Changing a nanobody's interface with a Ralstonia DUF995 protein

The target was a DUF995 domain-containing protein from Ralstonia.

Target sequence: MGVALLCVSTVAFAQSEFKHLSAAEIKKAIVGKKLTDGAHWSDKFMPDGTLESIMHGQVQNGRWSVRGGQLCMAYPERKKTAEECYEVWRRGQVLEYRRDGVGIAQGDLVNK

Starting nanobody, numbered sequentially: EVQLVESGGGLVQAGGSLRLSCVASGITFSNAFLAWYRQPPGNERDWVATIFGDRTYYADSVKGRFTVSRDNAKNTLYLQMNSLEPEDTATYYCWDLDSDIWGQGTLVTVSS

The two are predicted to dock like this:
């Protein structure tokens, strides 16, 4: 049973690590998908470059892009709108937004 | 510097077909997220279709009639438009998500 246990352990360690996504990998992961914690927020990335974010039950319409290897989001309806850009890290179907090495948000990719 | 140049627009009768081209420079074409938009007279730009890698996406209004494709050797994005309707009359633009650069547009007029 040692061989089967070693194989399971190896796969589990590989799946447990977050990988820093490249620009192409970010787009491949998110386009046509929704990222959500299942409870508090969601970001839906449409193929037309638009973004629908929900936070605290409030819908915010914006745009997404990938620049400098980062996911950038802008919401023109906000009073003081600056584009916010994040590194994207991935573990299986989990994505994490990071800024300056700090995890800002984490969510699951879903097809909705 | 990213540059996008559309061509192939013109006057066509309803039920006809037309193929638009967009020649791109200054981008890594094979991994580019490229889209077609259109702006009907007196209206806002509407998303038409997106190609990214081997994935394609279409607005509901053109699905089944329009086909987006590309030729990586020629750095050229295509939009094949079949079964054209007067409502398809618009200036058609290509767009690169990563650079947020638009082409100059090419006018398509569909007569009834």
């Amino acid at each position: 049973m040692g061989v089967a246990l070693l194989c399971v352990s190896t796969v589990a360690f590989a799946q447990s690590e977050f990988k820093h996504l490249s620009a192409a990998e970010i787009k491949k992961a998110i386009v046509g998908k929704k990222l959500t914690d299942g409870a508090h927020w969601s970001d839906k990335f449409m193929p037309d470059g638009t973004l629908e974010s929900i936070m605290h039950g409030q819908v915010q319409n914006g745009r997404w892009s990938v620049r400098g290897g980062q996911l950038c989001m802008a919401y023109p309806e906000r009073k003081k709108t600056a584009e916010e850009c994040y590194e994207v890290w991935r573990r299986g179907q989990v994505l994490e937004y990071r800024r300056d090495g700090v995890g800002i948000a984490q969510g699951d990719l879903v097809n909705k | 510097e990213v540059q996008l140049v559309e061509s192939g627009g013109g006057l066509v009768q309803a039920g006809g077909s037309l193929r638009l081209s967009c020649v791109a420079s200054g981008i890594t074409f094979s991994n580019a997220f490229l889209a077609w938009y259109r702006q009907p007279p007196g209206n806002e730009r509407d998303w038409v279709a997106t190609i990214f890698g081997d994935r394609t996406y279409y607005a509901d209004s053109v699905k089944g009639r329009f086909t987006v494709s590309r030729d990586n050797a020629k750095n050229t994005l295509y939009l094949q438009m079949n079964s054209l309707e007067p409502e398809d009359t618009a200036t058609y633009y290509c767009w690169d998500l990563d650079s947020d650069i638009w082409g100059q547009g090419t006018l398509v007029t569909v007569s009834s």

Every structure and binding outcome here came from prediction, and nothing was measured.

In step 1, with Phe33Leu + Leu97Val, the predicted interaction was greatly weakened. The binder's Phe33, in CDR1, had rested against target Lys27, Val31, Pro47 and Trp64, while Leu97, in CDR3, covered target Trp64, Ser65 and Val66. The variant could not be placed reliably. Both replacements were smaller and may have left gaps.

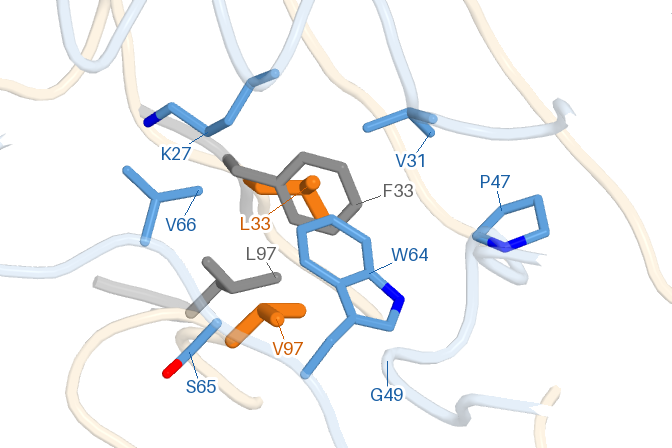
Phe33Leu + Leu97Val near target Lys27, Val31, Pro47 and Trp64, with old side chains gray, new ones orange and target residues blue. These views use one predicted model apiece and draw its polar contacts as dashes; some don't hold up in repeat predictions, and the text doesn't count them.

Step 2, Phe52Ile + Trp95Phe, lowered affinity in silico. Phe52, in CDR2, had lain against the target's helical Lys27 and Lys28, and Trp95, in CDR3, against target Gly49. No dependable pose emerged. A flat ring may suit lysine's hydrocarbon stem better than branched isoleucine, though either change could have been responsible.

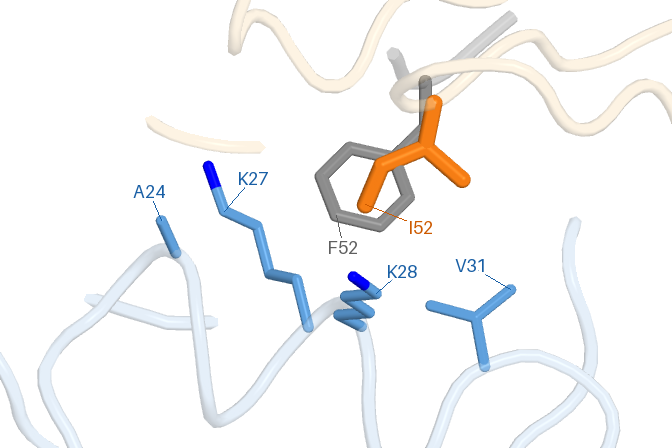
Phe52Ile beside target Lys27 and Lys28.

With Arg55Trp + Tyr57Leu in step 3, binding would probably have been badly compromised. In CDR2, Arg55 had hydrogen-bonded to the target's Lys28 backbone, and Tyr57 had covered target Val31 and Pro47. The new complex was too uncertain to read, but losing a long hydrogen-bond donor and a ring together could explain the drop.

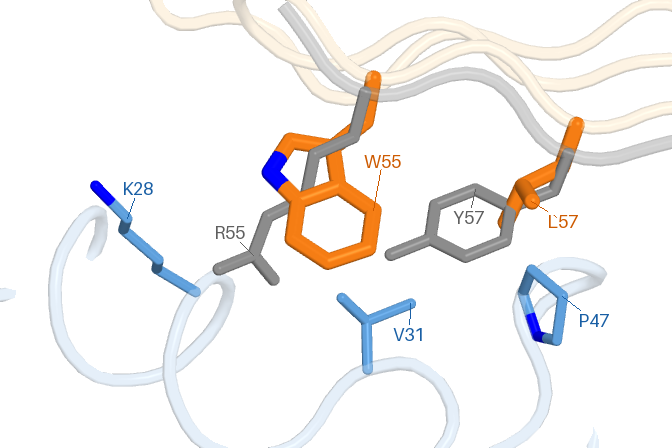
Arg55Trp + Tyr57Leu near target Lys28, Val31 and Pro47.

Step 4, Phe33Gly + Asp98Phe, was predicted to be affinity-reducing. Glycine left no side chain to fill Phe33's site, and phenylalanine could not reproduce the salt bridge from CDR3's Asp98 to target Lys27. Either loss might explain why no convincing pose appeared.

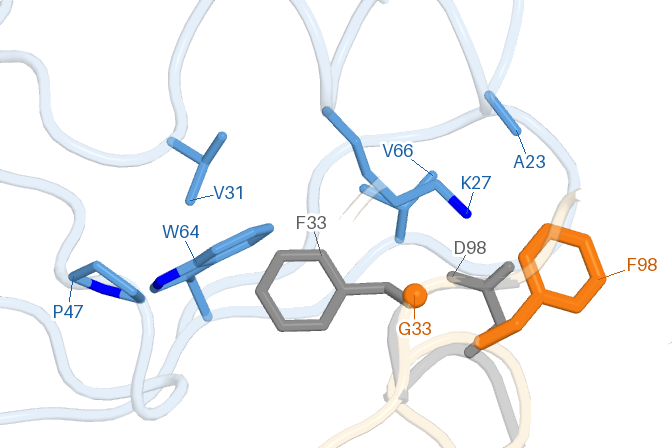
Phe33Gly + Asp98Phe overlaid on the earlier pose, near target Lys27, Val31, Pro47 and Trp64.

Once Phe52Glu + Asp98Gln was made in step 5, the modelled interaction was severely undermined, and the binder's position became uncertain. An acid near two target lysines might seem attractive, but it replaced the ring lying on them, while neutral glutamine gave up the existing salt bridge.

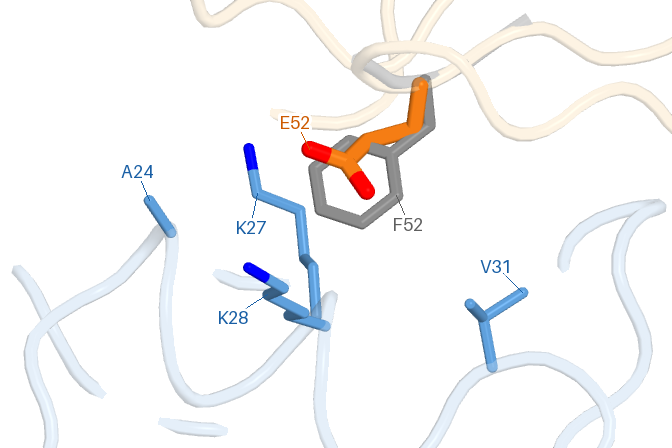
Phe52Glu overlaid on the earlier pose, near target Lys27 and Lys28.

In step 6, with Asn31Asp + Phe33Met, the predicted interaction was strengthened. The binder's Asn31, in CDR1, had only grazed target Lys27, whereas Asp31 made a backbone hydrogen bond to it. Met33 kept all four of Phe33's partners, and the binder's Thr50 gained packing against target Pro47. Flexible methionine may have let the surfaces settle closer, though neither change was tested alone. This became the running best.

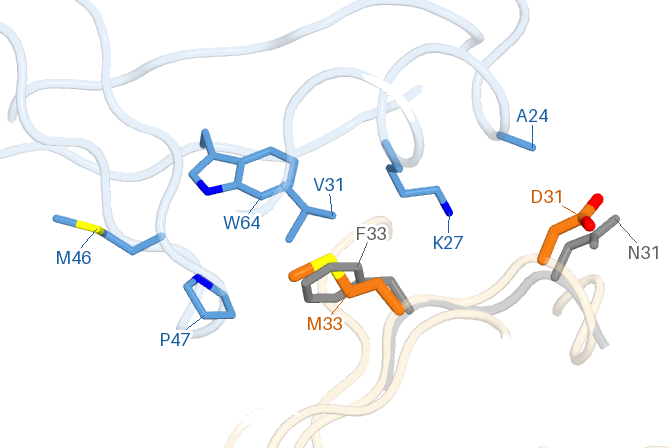
Asn31Asp + Phe33Met near target Lys27, Val31, Pro47 and Trp64.

Step 7, Met33Trp + Phe52Tyr, sharply lowered affinity in silico. Met33 had fitted among four target residues and Phe52 against the two lysines. Both replacements added bulk, so crowding was plausible, but there was no trustworthy pose to confirm it.

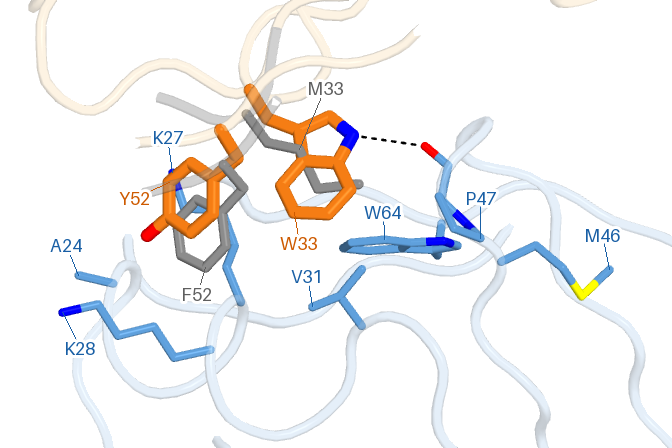
Met33Trp + Phe52Tyr near target Lys27, Lys28, Val31 and Trp64.

With Asp31Ser + Asp98Phe in step 8, binding would probably have been heavily compromised. No clear placement was found. Serine could in principle keep Asp31's backbone hydrogen bond, so I suspect the loss of Asp98, which had both leaned on target Lys27 and paired with its charge.

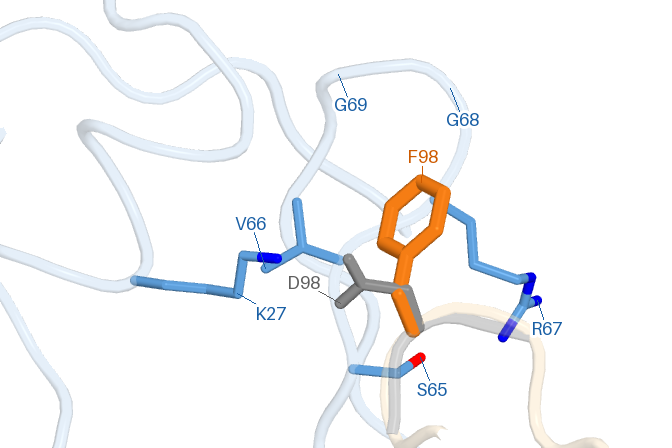
Asp98Phe overlaid on the earlier pose, near target Lys27 and Val66.

Step 9, Phe52Leu alone, was computed to be affinity-reducing. Leucine still touched target Lys27 and Lys28, so the partners did not explain the decline. Presumably it covered their stems less well than the broader ring had.

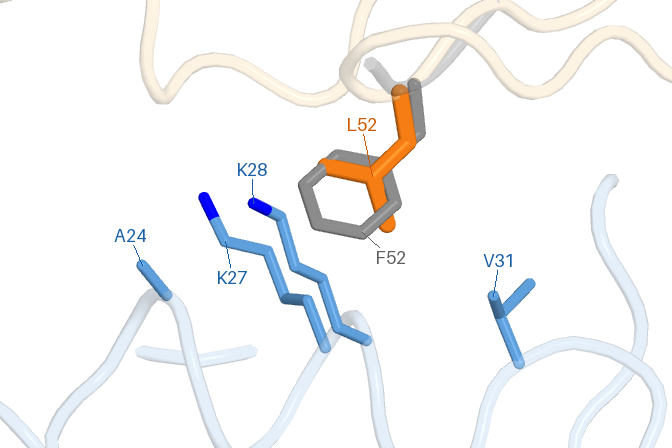
Phe52Leu beside target Lys27 and Lys28.

Once Thr50Leu + Asp98Glu was made in step 10, the predicted interaction was strongly undermined, leaving no reliable pose. Thr50, in CDR2, had touched target Pro47 and hydrogen-bonded to its backbone. Leucine was larger and lacked a hydroxyl, while glutamate kept Asp98's charge but extended it, perhaps too far for target Lys27.

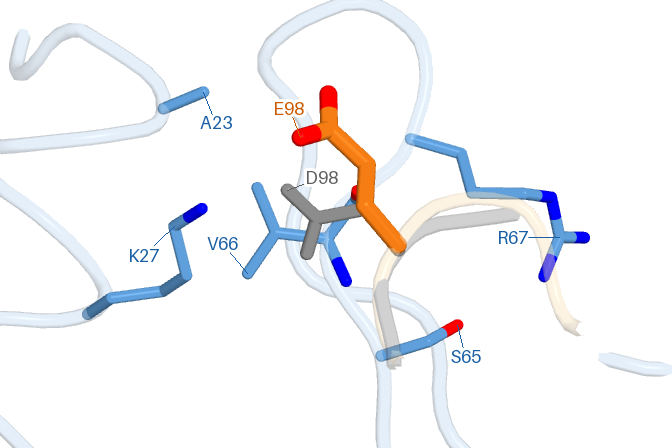
Asp98Glu overlaid on the earlier pose, near target Lys27 and Val66.

In step 11, with Met33Gln, the modelled interaction was much weaker and the pose unresolved. Glutamine is about as long as methionine, so polarity was the likely problem: an amide is poorly suited to the greasy patch formed by target Val31, Pro47 and Trp64.

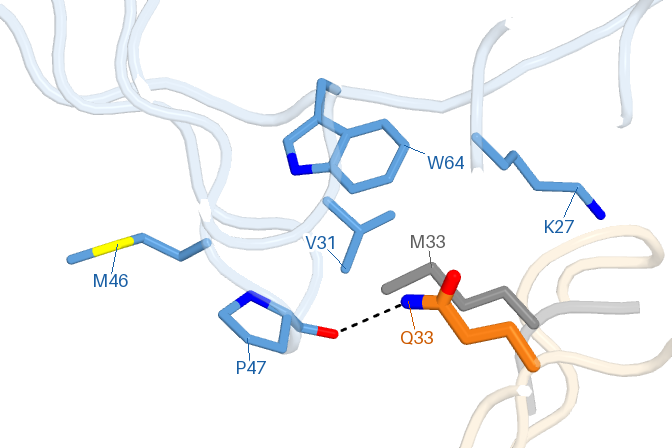
Met33Gln near target Lys27, Val31, Pro47 and Trp64.

Step 12, Thr50Asn, lowered affinity substantially in silico, and the binder could not be positioned with confidence. Asparagine can donate hydrogen bonds, but it probably could not match threonine's compact way of both bonding to and touching target Pro47.

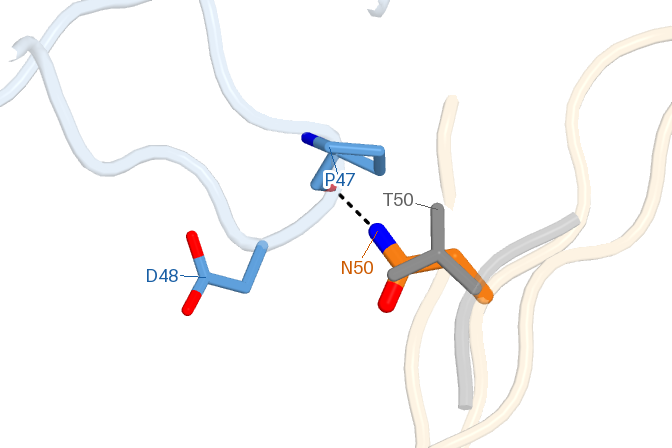
Thr50Asn beside target Pro47 and Asp48.

With Arg55Pro + Leu97Ile in step 13, binding would probably have been seriously compromised. Proline removed the donor that had reached the target's Lys28 backbone and may have distorted CDR2. Isoleucine reshaped the side chain that had met target Trp64 and Ser65. With no credible pose, the two effects could not be separated.

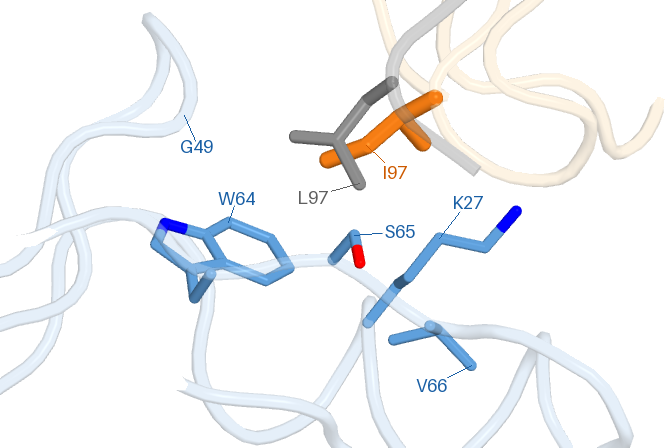
Leu97Ile near target Trp64, Ser65 and Val66.

Step 14, Phe52Tyr alone, was predicted to be strongly affinity-reducing, with no settled pose. One added hydroxyl, on the ring that had lain against target Lys27 and Lys28, perhaps lacked room or a bonding partner. This change could have accounted for step 7 by itself.

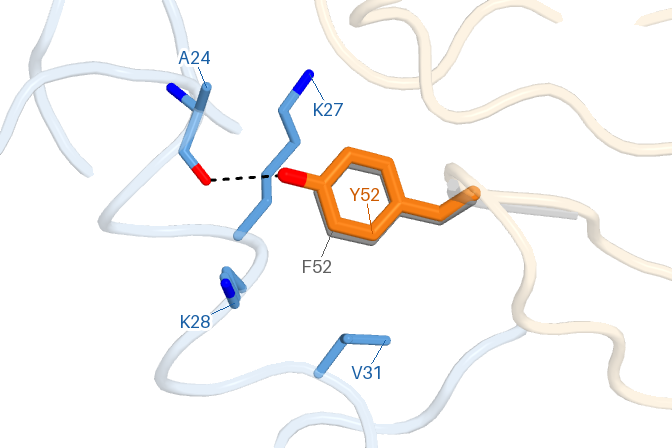
Phe52Tyr beside target Lys27 and Lys28.

Once Phe52Leu + Asp98Gly was made in step 15, the computed interaction was deeply undermined. Leu52 alone had cost less and kept its lysine contacts, whereas this pair had no dependable placement. That pointed to Asp98, probably its salt bridge to target Lys27, although glycine might also have loosened CDR3.

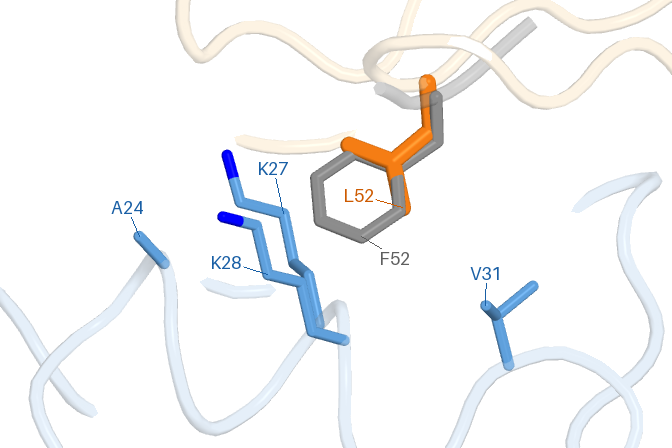
Phe52Leu near target Ala24, Lys27 and Lys28.

In step 16, with Trp95Lys, the predicted interaction was strengthened. The contacts did not explain why. Trp95's contact with target Gly49 disappeared, Lys95 sat near the similarly charged target Arg63, and the binder's Leu97 came away from target Trp64 and Ser65. Shedding a bulky ring may have eased the fit, but that is a guess. Lys95 joined the running best.

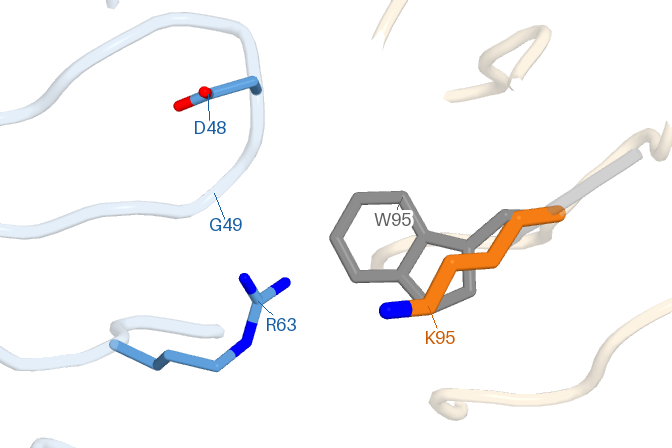
Trp95Lys near target Asp48, Gly49 and Arg63.

Step 17, Arg55Lys + Tyr57Met, greatly lowered affinity in silico and gave no reliable complex. Arg55 had rested on target Lys28 and bonded to its backbone. Lysine kept the charge without arginine's broad, multi-donor tip, and methionine removed the flat face over target Val31 and Pro47. Either might have mattered.

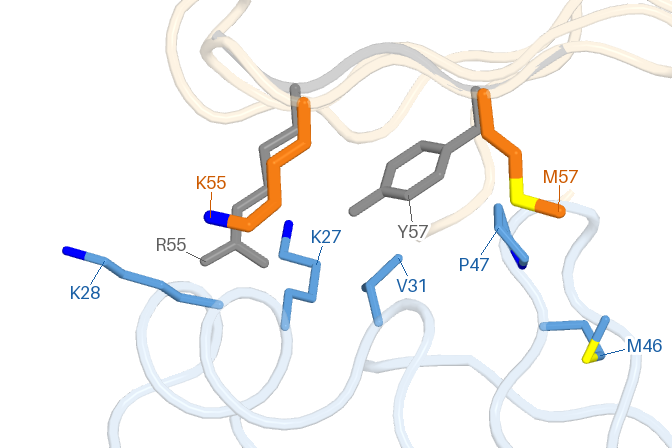
Arg55Lys + Tyr57Met overlaid on the earlier pose, near target Lys28, Val31 and Pro47.

With Asp31Leu in step 18, binding would probably have been essentially untouched. Leu31 kept the backbone hydrogen bond to target Lys27, although the binder's Thr50 lost its packing on target Pro47. The charge at binder position 31 thus seemed dispensable. The running best kept Asp31.

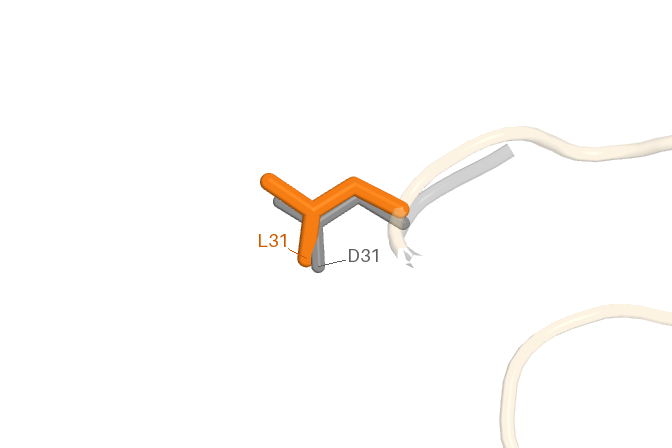
Asp31Leu, with no target residue close enough to draw.

Step 19, Asp31Asn + Tyr57Trp, was predicted to be affinity-enhancing and became the running best. The restored Asn31 held the backbone hydrogen bond to target Lys27, and Trp57 covered target Val31 and Pro47 as tyrosine had. Its broader ring may have covered them more fully, though the change was never isolated.

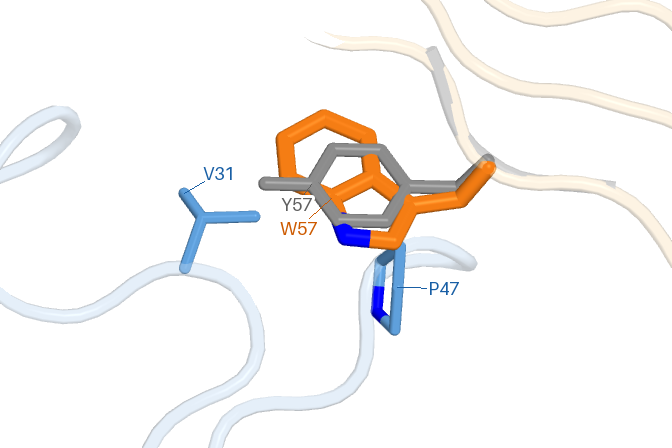
Tyr57Trp beside target Val31 and Pro47.

The best design overall was this one, carrying Phe33Met + Tyr57Trp + Trp95Lys relative to the start. Its predicted binding was far better, and its modelled interface was moderately confident.

Final sequence: EVQLVESGGGLVQAGGSLRLSCVASGITFSNAMLAWYRQPPGNERDWVATIFGDRTWYADSVKGRFTVSRDNAKNTLYLQMNSLEPEDTATYYCKDLDSDIWGQGTLVTVSS

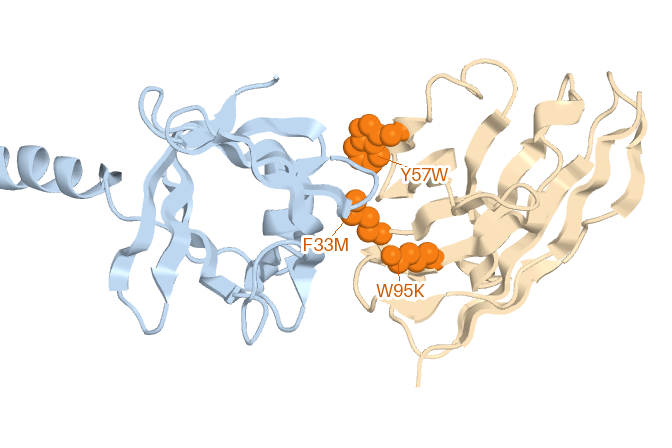
The final complex, with the target pale blue, the binder pale orange and side chains that differ from the start as orange spheres.

Against this target, the predictions favored nonpolar cover for the patch around Val31, Pro47 and Trp64. On the binder, that meant methionine at 33 and an aromatic at 57, with tryptophan in the best design. Along the target's Lys27 and Lys28, they favored binder Phe52 against the stems, Asp98 for the salt bridge and Arg55 for backbone hydrogen bonds, which finally reached target Val31 too. The evidence for Arg55 and Asp98 came only from paired changes.

At the target's Pro47 and Asp48 loop, the predictions favored small, hydroxyl-bearing Thr50 on the binder. Framework Tyr37 and Trp47 also contacted target Asp48 but were never varied, and the binder's Leu97 ended up there as well. Binder position 31 bonded through its backbone and accepted quite different side chains, while 95 preferred lysine to tryptophan for unclear reasons.

The clearest things to avoid, according to the predictions, were glutamine at 33, asparagine at 50, and tyrosine or leucine at 52. Every variant that replaced Arg55, Leu97 or Asp98, or removed the ring at 57, also fared worse, even when the swap looked conservative.